The target is anthranilate synthase component II from Bdellovibrio.

Target sequence: MDAAKPLLIGLSPRLLYKTPDGFEIKSKSIQYLEQNLAHLIAKHGGLVFMVPSLESSGLLEKDDLNVHQYAEILDGLVLQGGVDICPTLYGEEPIDVMVNHKTDPIRDRYELKLLKAFATRNKPVLGICRGFQLMNVFKGGTLFQDLPTQLPSNLAHFKSELYEKLTHRVEITPGGMLQKMYTEGGEIVSIHHQGVKKLGSGLRVEATSEDGLVEAFSSTQDGFFVGVQWHPEFHIDEEERFLSSEPLVKKFLEACKGPRVQPSEKILGL

Starting binder: DDDDELKPEKNPSGYFVDNYYLEIFENEDDENEYLAYALHIDDDGEMSYVHTSKEKIDTKEEAVKKVIKKAKEKLEKQ

All structures and binding outcomes here are computed predictions, not measurements.

## Step 1: Two hydroxyls

Problem: What does removing two hydroxyls from the binder's fourth strand, through Y49F and T52V, achieve?

Solution: The variant ties in silico with the starting design, which remains the incumbent. Binder Phe49 still meets target Pro87, Pro94 and Thr103. Binder position 52 loses its contacts, including a hydrogen bond to target Asp96, with no evident net cost.

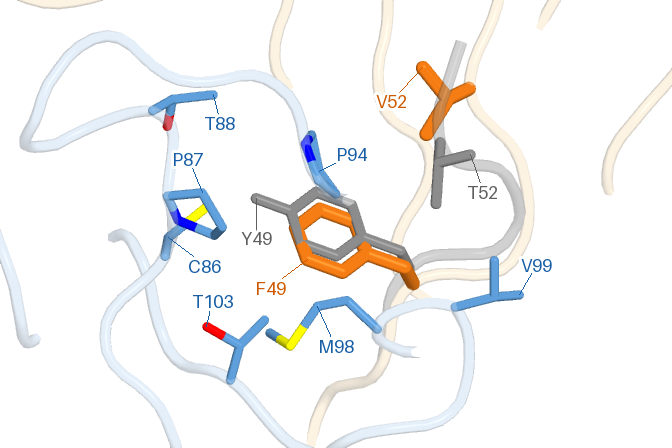
Y49F and T52V near target Pro87, Pro94 and Thr103, with old side chains gray, new ones orange and target residues blue. These views use one predicted model apiece and draw its polar contacts as dashes; the text goes by what most predictions agree on, which may be fewer bonds.

## Step 2: Positions 3 and 21

Problem: How do D3A, in the binder's opening loop, and Y21F, in its second strand, fare?

Solution: They match the incumbent in silico and are dropped. Binder Asp3 only grazes target Lys116 to begin with, and binder ring 21 rests against target Pro105 and Ile106 with or without its hydroxyl.

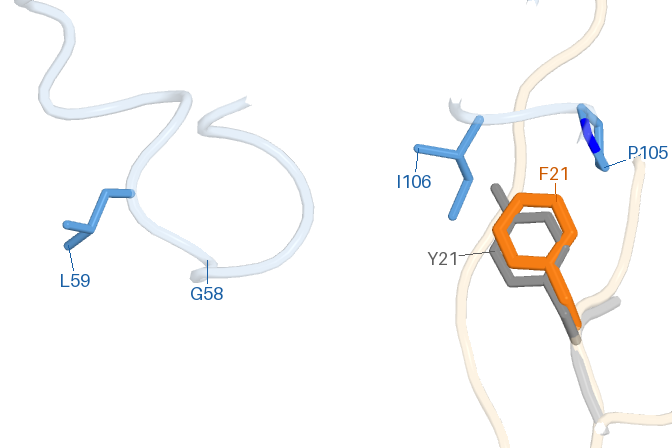
Y21F beside target Pro105 and Ile106.

## Step 3: Threonine at 48

Problem: What follows from E5L in the opening loop and S48T in the fourth strand?

Solution: Computed performance is about level, so the incumbent stays. Binder Leu5 reaches target Lys116. Binder Thr48 keeps the hydrogen bond to target Lys102 but trades another, to the His101 backbone, for contact with Val99.

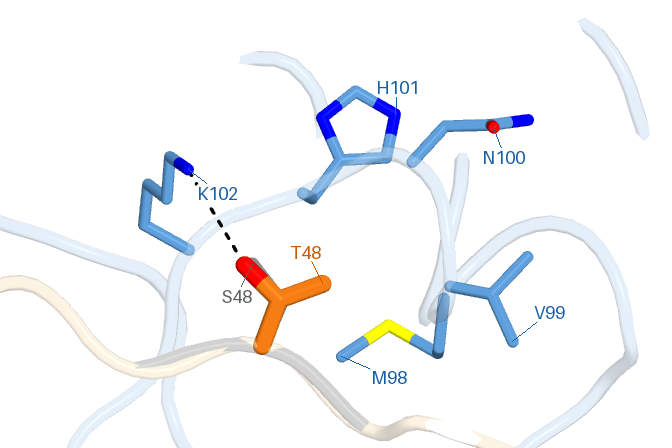
S48T near target Val99, His101 and Lys102.

## Step 4: Positions 46 and 47

Problem: How does the fourth strand respond to E46D and M47K?

Solution: The variant underperforms severely in silico and is discarded, yielding no reliable binding geometry. In the incumbent, binder Glu46 lies against target Leu16 and Lys102, and binder Met47 against target Tyr17 and Pro105. Burying lysine's charge there is plausibly costly, though aspartate's shorter reach may contribute.

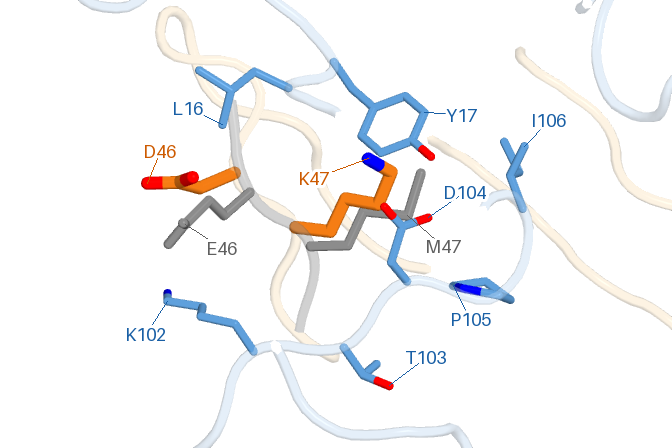
E46D and M47K overlaid on the earlier pose, near target Leu16, Tyr17, Lys102 and Pro105.

## Step 5: Valine at 48

Problem: What if E5L is paired with S48V?

Solution: This pair outperforms in silico and gives a new incumbent. The binder shifts, and its Val48 nestles against target Asn100, giving up serine's hydrogen bonds. Binder Tyr49 gains a backbone hydrogen bond with target Asn100, and binder Glu46 a salt bridge with target Lys102.

Binder Leu5 has no lasting contact and is shared with step 3, so the advantage over that variant comes from valine. Its nonpolar, strand-favoring side chain may help the backbones align.

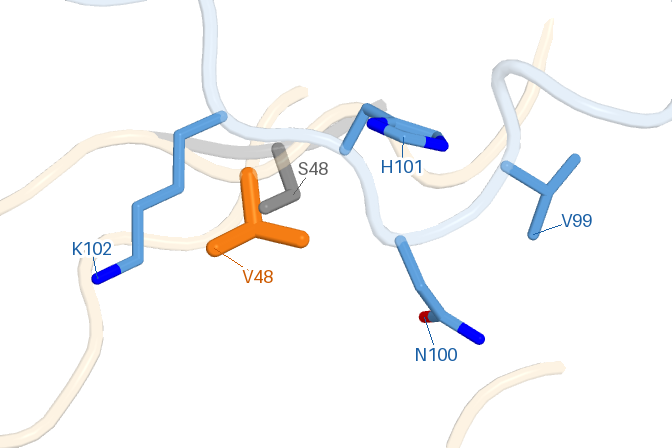
S48V beside target Asn100, His101 and Lys102.

## Step 6: Positions 12 and 41

Problem: What happens with P12L in a loop and I41K in the third strand?

Solution: The design heavily underperforms the incumbent in silico and cannot be placed with confidence. Binder Pro12 had touched target Arg109, and binder Ile41 target Tyr17 and Lys18. A loosened loop or repulsion between lysines could be responsible.

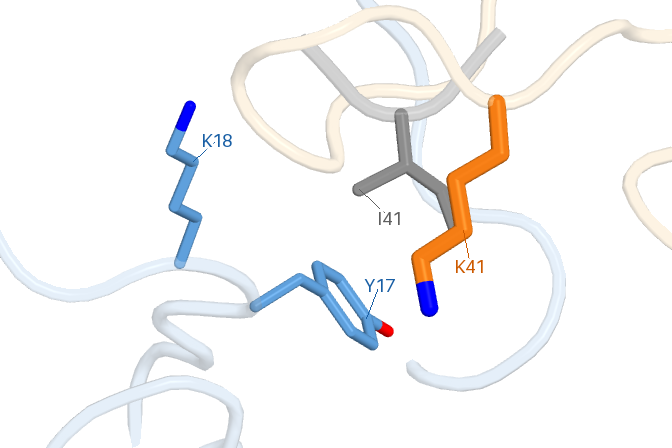
I41K beside target Tyr17 and Lys18.

## Step 7: Two leucines

Problem: Do I41L and Y49L suit the third and fourth strands?

Solution: Together they underperform in silico, and neither is kept. Binder Leu41 retains target Tyr17 and Lys18, while binder Leu49 retains target Pro94, Met98 and Val99 and the backbone hydrogen bonds. The contacts do not explain the decline.

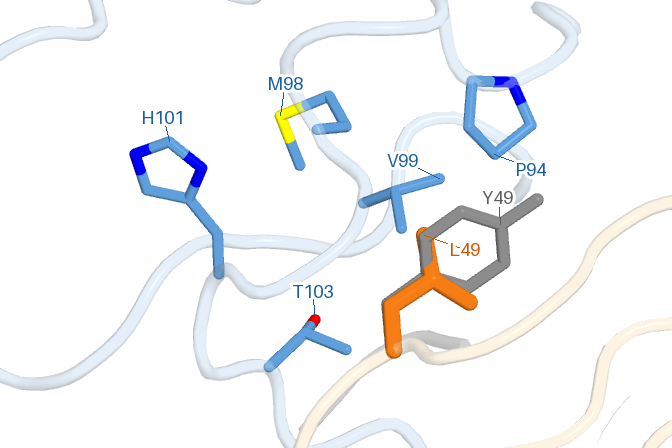
Y49L near target Pro94, Met98 and Val99.

## Step 8: Positions 43 and 45

Problem: What comes of D43Q in a loop and G45D early in the fourth strand?

Solution: The variant underperforms the incumbent by a wide margin in silico, with no trustworthy pose. Glutamine cannot reproduce binder Asp43's salt bridge to target Lys18. Binder Gly45 had paired backbones with target Tyr17, where an added side chain may not fit. Either change could matter.

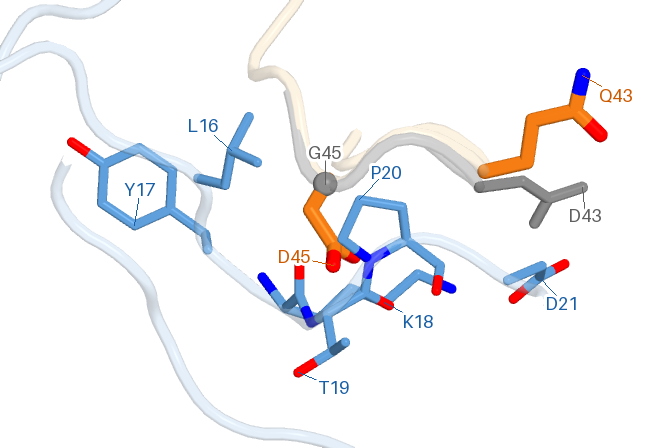
D43Q and G45D overlaid on the earlier pose, near target Tyr17, Lys18 and Asp21.

## Step 9: Positions 21 and 78

Problem: How does Y21F fare alongside Q78N at the binder's C-terminus?

Solution: It underperforms in silico, leaving the incumbent in place. Binder Phe21 still meets target Pro105 and Ile106, but the shorter binder Asn78 loses a hydrogen bond to target Asn100. Given the tie in step 2, that loss is the likelier cause, though it is not isolated.

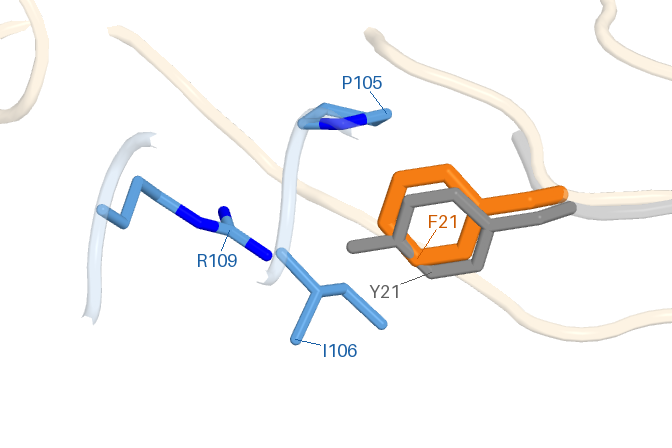
Y21F near target Pro105, Ile106 and Arg109.

## Step 10: Positions 6 and 39

Problem: What do L6M in the opening loop and L39I in the third strand bring?

Solution: In silico, the pair underperforms and is dropped. Binder residue 6 moves from target Thr88, Gly91 and Glu92 to Leu89 and Leu112. Binder Ile39 keeps target Thr103 and Pro105, while binder Ile41 loses target Lys18. Either new shape might disturb the fit.

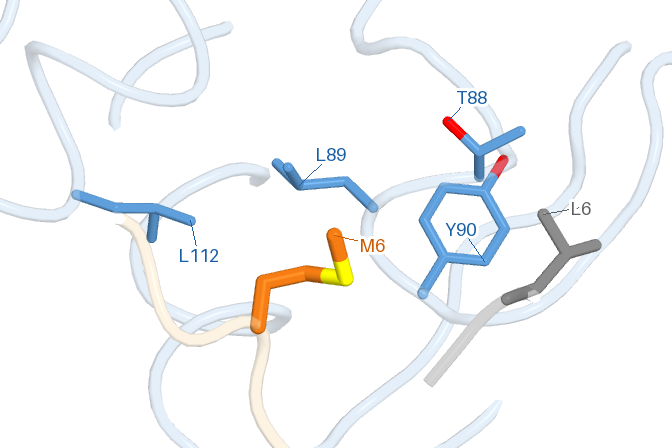
L6M near target Thr88, Leu89 and Leu112, with the old binder overlaid on the new pose.

## Step 11: Positions 14 and 54

Problem: How do G14E in the first strand and K54R in the fourth compare with the incumbent?

Solution: They outperform it in silico and are carried forward. Binder Glu14 forms a salt bridge with target Arg109, where glycine had no stable partner. Binder Arg54 forms another with target Glu93, which lysine only brushed. Both complement the target's charges, so either may help.

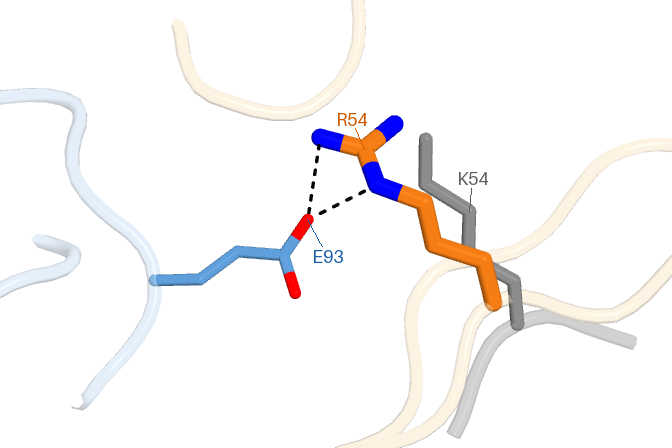
K54R beside target Glu93.

## Step 12: Positions 37 and 39

Problem: What if the third strand loses one ring and gains another, through Y37E and L39F?

Solution: The result outperforms in silico and becomes the incumbent. Binder Tyr37 had covered target Cys86, Thr88 and Pro94; its glutamate replacement hydrogen-bonds to Thr88. Binder Phe39 keeps target Pro105 and exchanges Thr103 for Cys86. The new ring may take over some nonpolar packing while glutamate satisfies a hydroxyl.

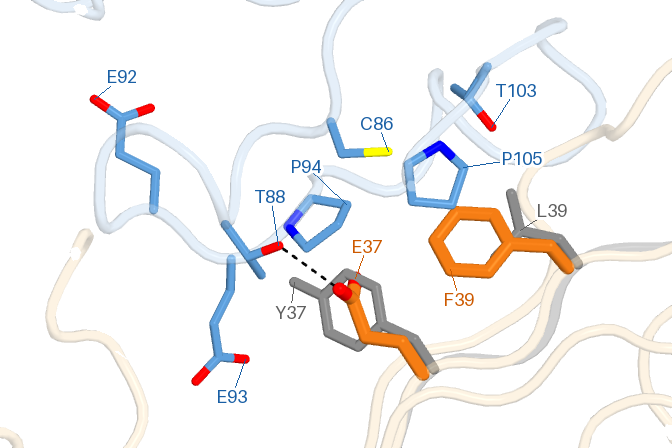
Y37E and L39F near target Cys86, Thr88, Pro94 and Pro105.

## Step 13: Positions 6 and 21

Problem: What is the effect of L6F in the opening loop with Y21R in the second strand?

Solution: This combination underperforms in silico and is set aside. Binder Phe6 loses leucine's contacts with target Gly91 and Glu93. Binder Arg21 loses target Pro105 and approaches target Arg109, so poorer packing and charge repulsion are both plausible causes.

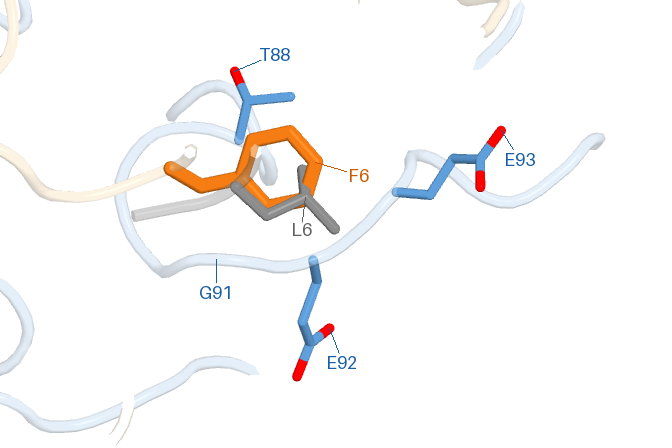
L6F near target Gly91, Glu92 and Glu93.

## Step 14: Positions 8 and 42

Problem: Where do P8F in the opening loop and D42E in the third strand lead?

Solution: They draw in silico, and the incumbent stands. Both positions are peripheral: binder Phe8 finds no consistent partner, and binder Glu42, like the aspartate, only skims target Lys18.

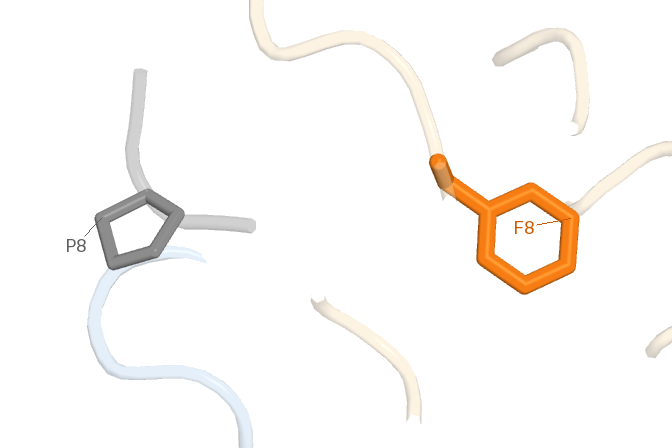
P8F, with the old binder overlaid on the new pose and no target residue close enough to show.

## Step 15: Two glutamates

Problem: How does the binder respond to E14M in its first strand and E46K in its fourth?

Solution: It underperforms in silico, so both glutamates stay. Binder Met14 loses the salt bridge that Glu14 by now makes with target Lys62. Binder Lys46 still touches target Leu16 and Lys102 but cannot pair with the latter's charge. The lost charge pairing probably explains the decline.

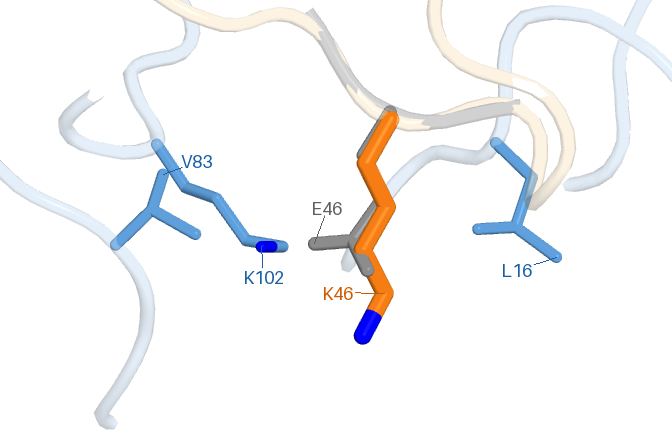
E46K near target Leu16 and Lys102.

## Step 16: Positions 44 and 49

Problem: What results from D44E in a loop and Y49F in the fourth strand?

Solution: The variant runs even with the incumbent in silico and is not adopted. Binder residue 44 stays at the fringe of target Leu16, Lys18 and Pro20. Binder Phe49 preserves tyrosine's contacts, suggesting again that the hydroxyl is dispensable.

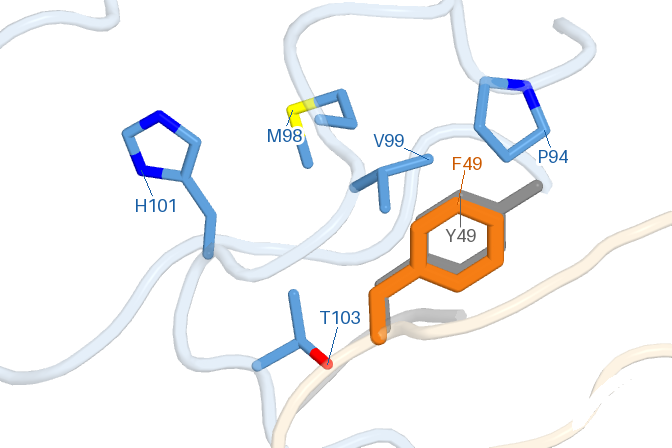
Y49F near target Pro94, Met98 and Val99.

## What the predictions favor

The best design, from step 12, carries E5L, G14E, Y37E, L39F, S48V and K54R. It far outperforms the start in silico, with a confidently predicted interface.

Final binder: DDDDLLKPEKNPSEYFVDNYYLEIFENEDDENEYLAEAFHIDDDGEMVYVHTSREKIDTKEEAVKKVIKKAKEKLEKQ

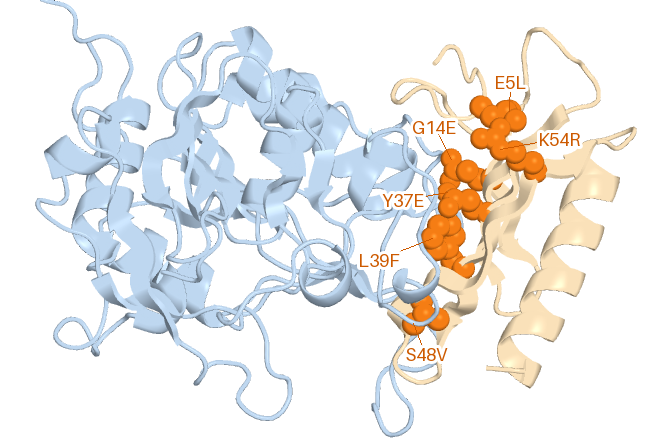
The final complex, with the target pale blue, the binder pale orange and mutated side chains as orange spheres.

The predictions favor a binder whose fourth strand makes backbone hydrogen bonds: Gly45 with target Tyr17, Met47 with target Thr103, and Tyr49 with target Asn100 and His101. Around these they favor nonpolar binder side chains at Ile41, Met47 and Val48, and rings at 21, 39 and 49, the last either tyrosine or phenylalanine.

Polar partners complete the modelled interface. Binder Glu14, Glu23, Asp43, Glu46 and Arg54 complement target Lys62, Arg109, Lys18, Lys102 and Glu93, respectively, while binder Glu37 and Gln78 hydrogen-bond to target Thr88 and Asn100.

Although paired mutations leave individual blame uncertain, the predictions argue against positive charge at binder positions 21, 41, 46 and 47, and against replacing binder Leu6, Pro12, Asp43 or Gly45, or shortening Gln78.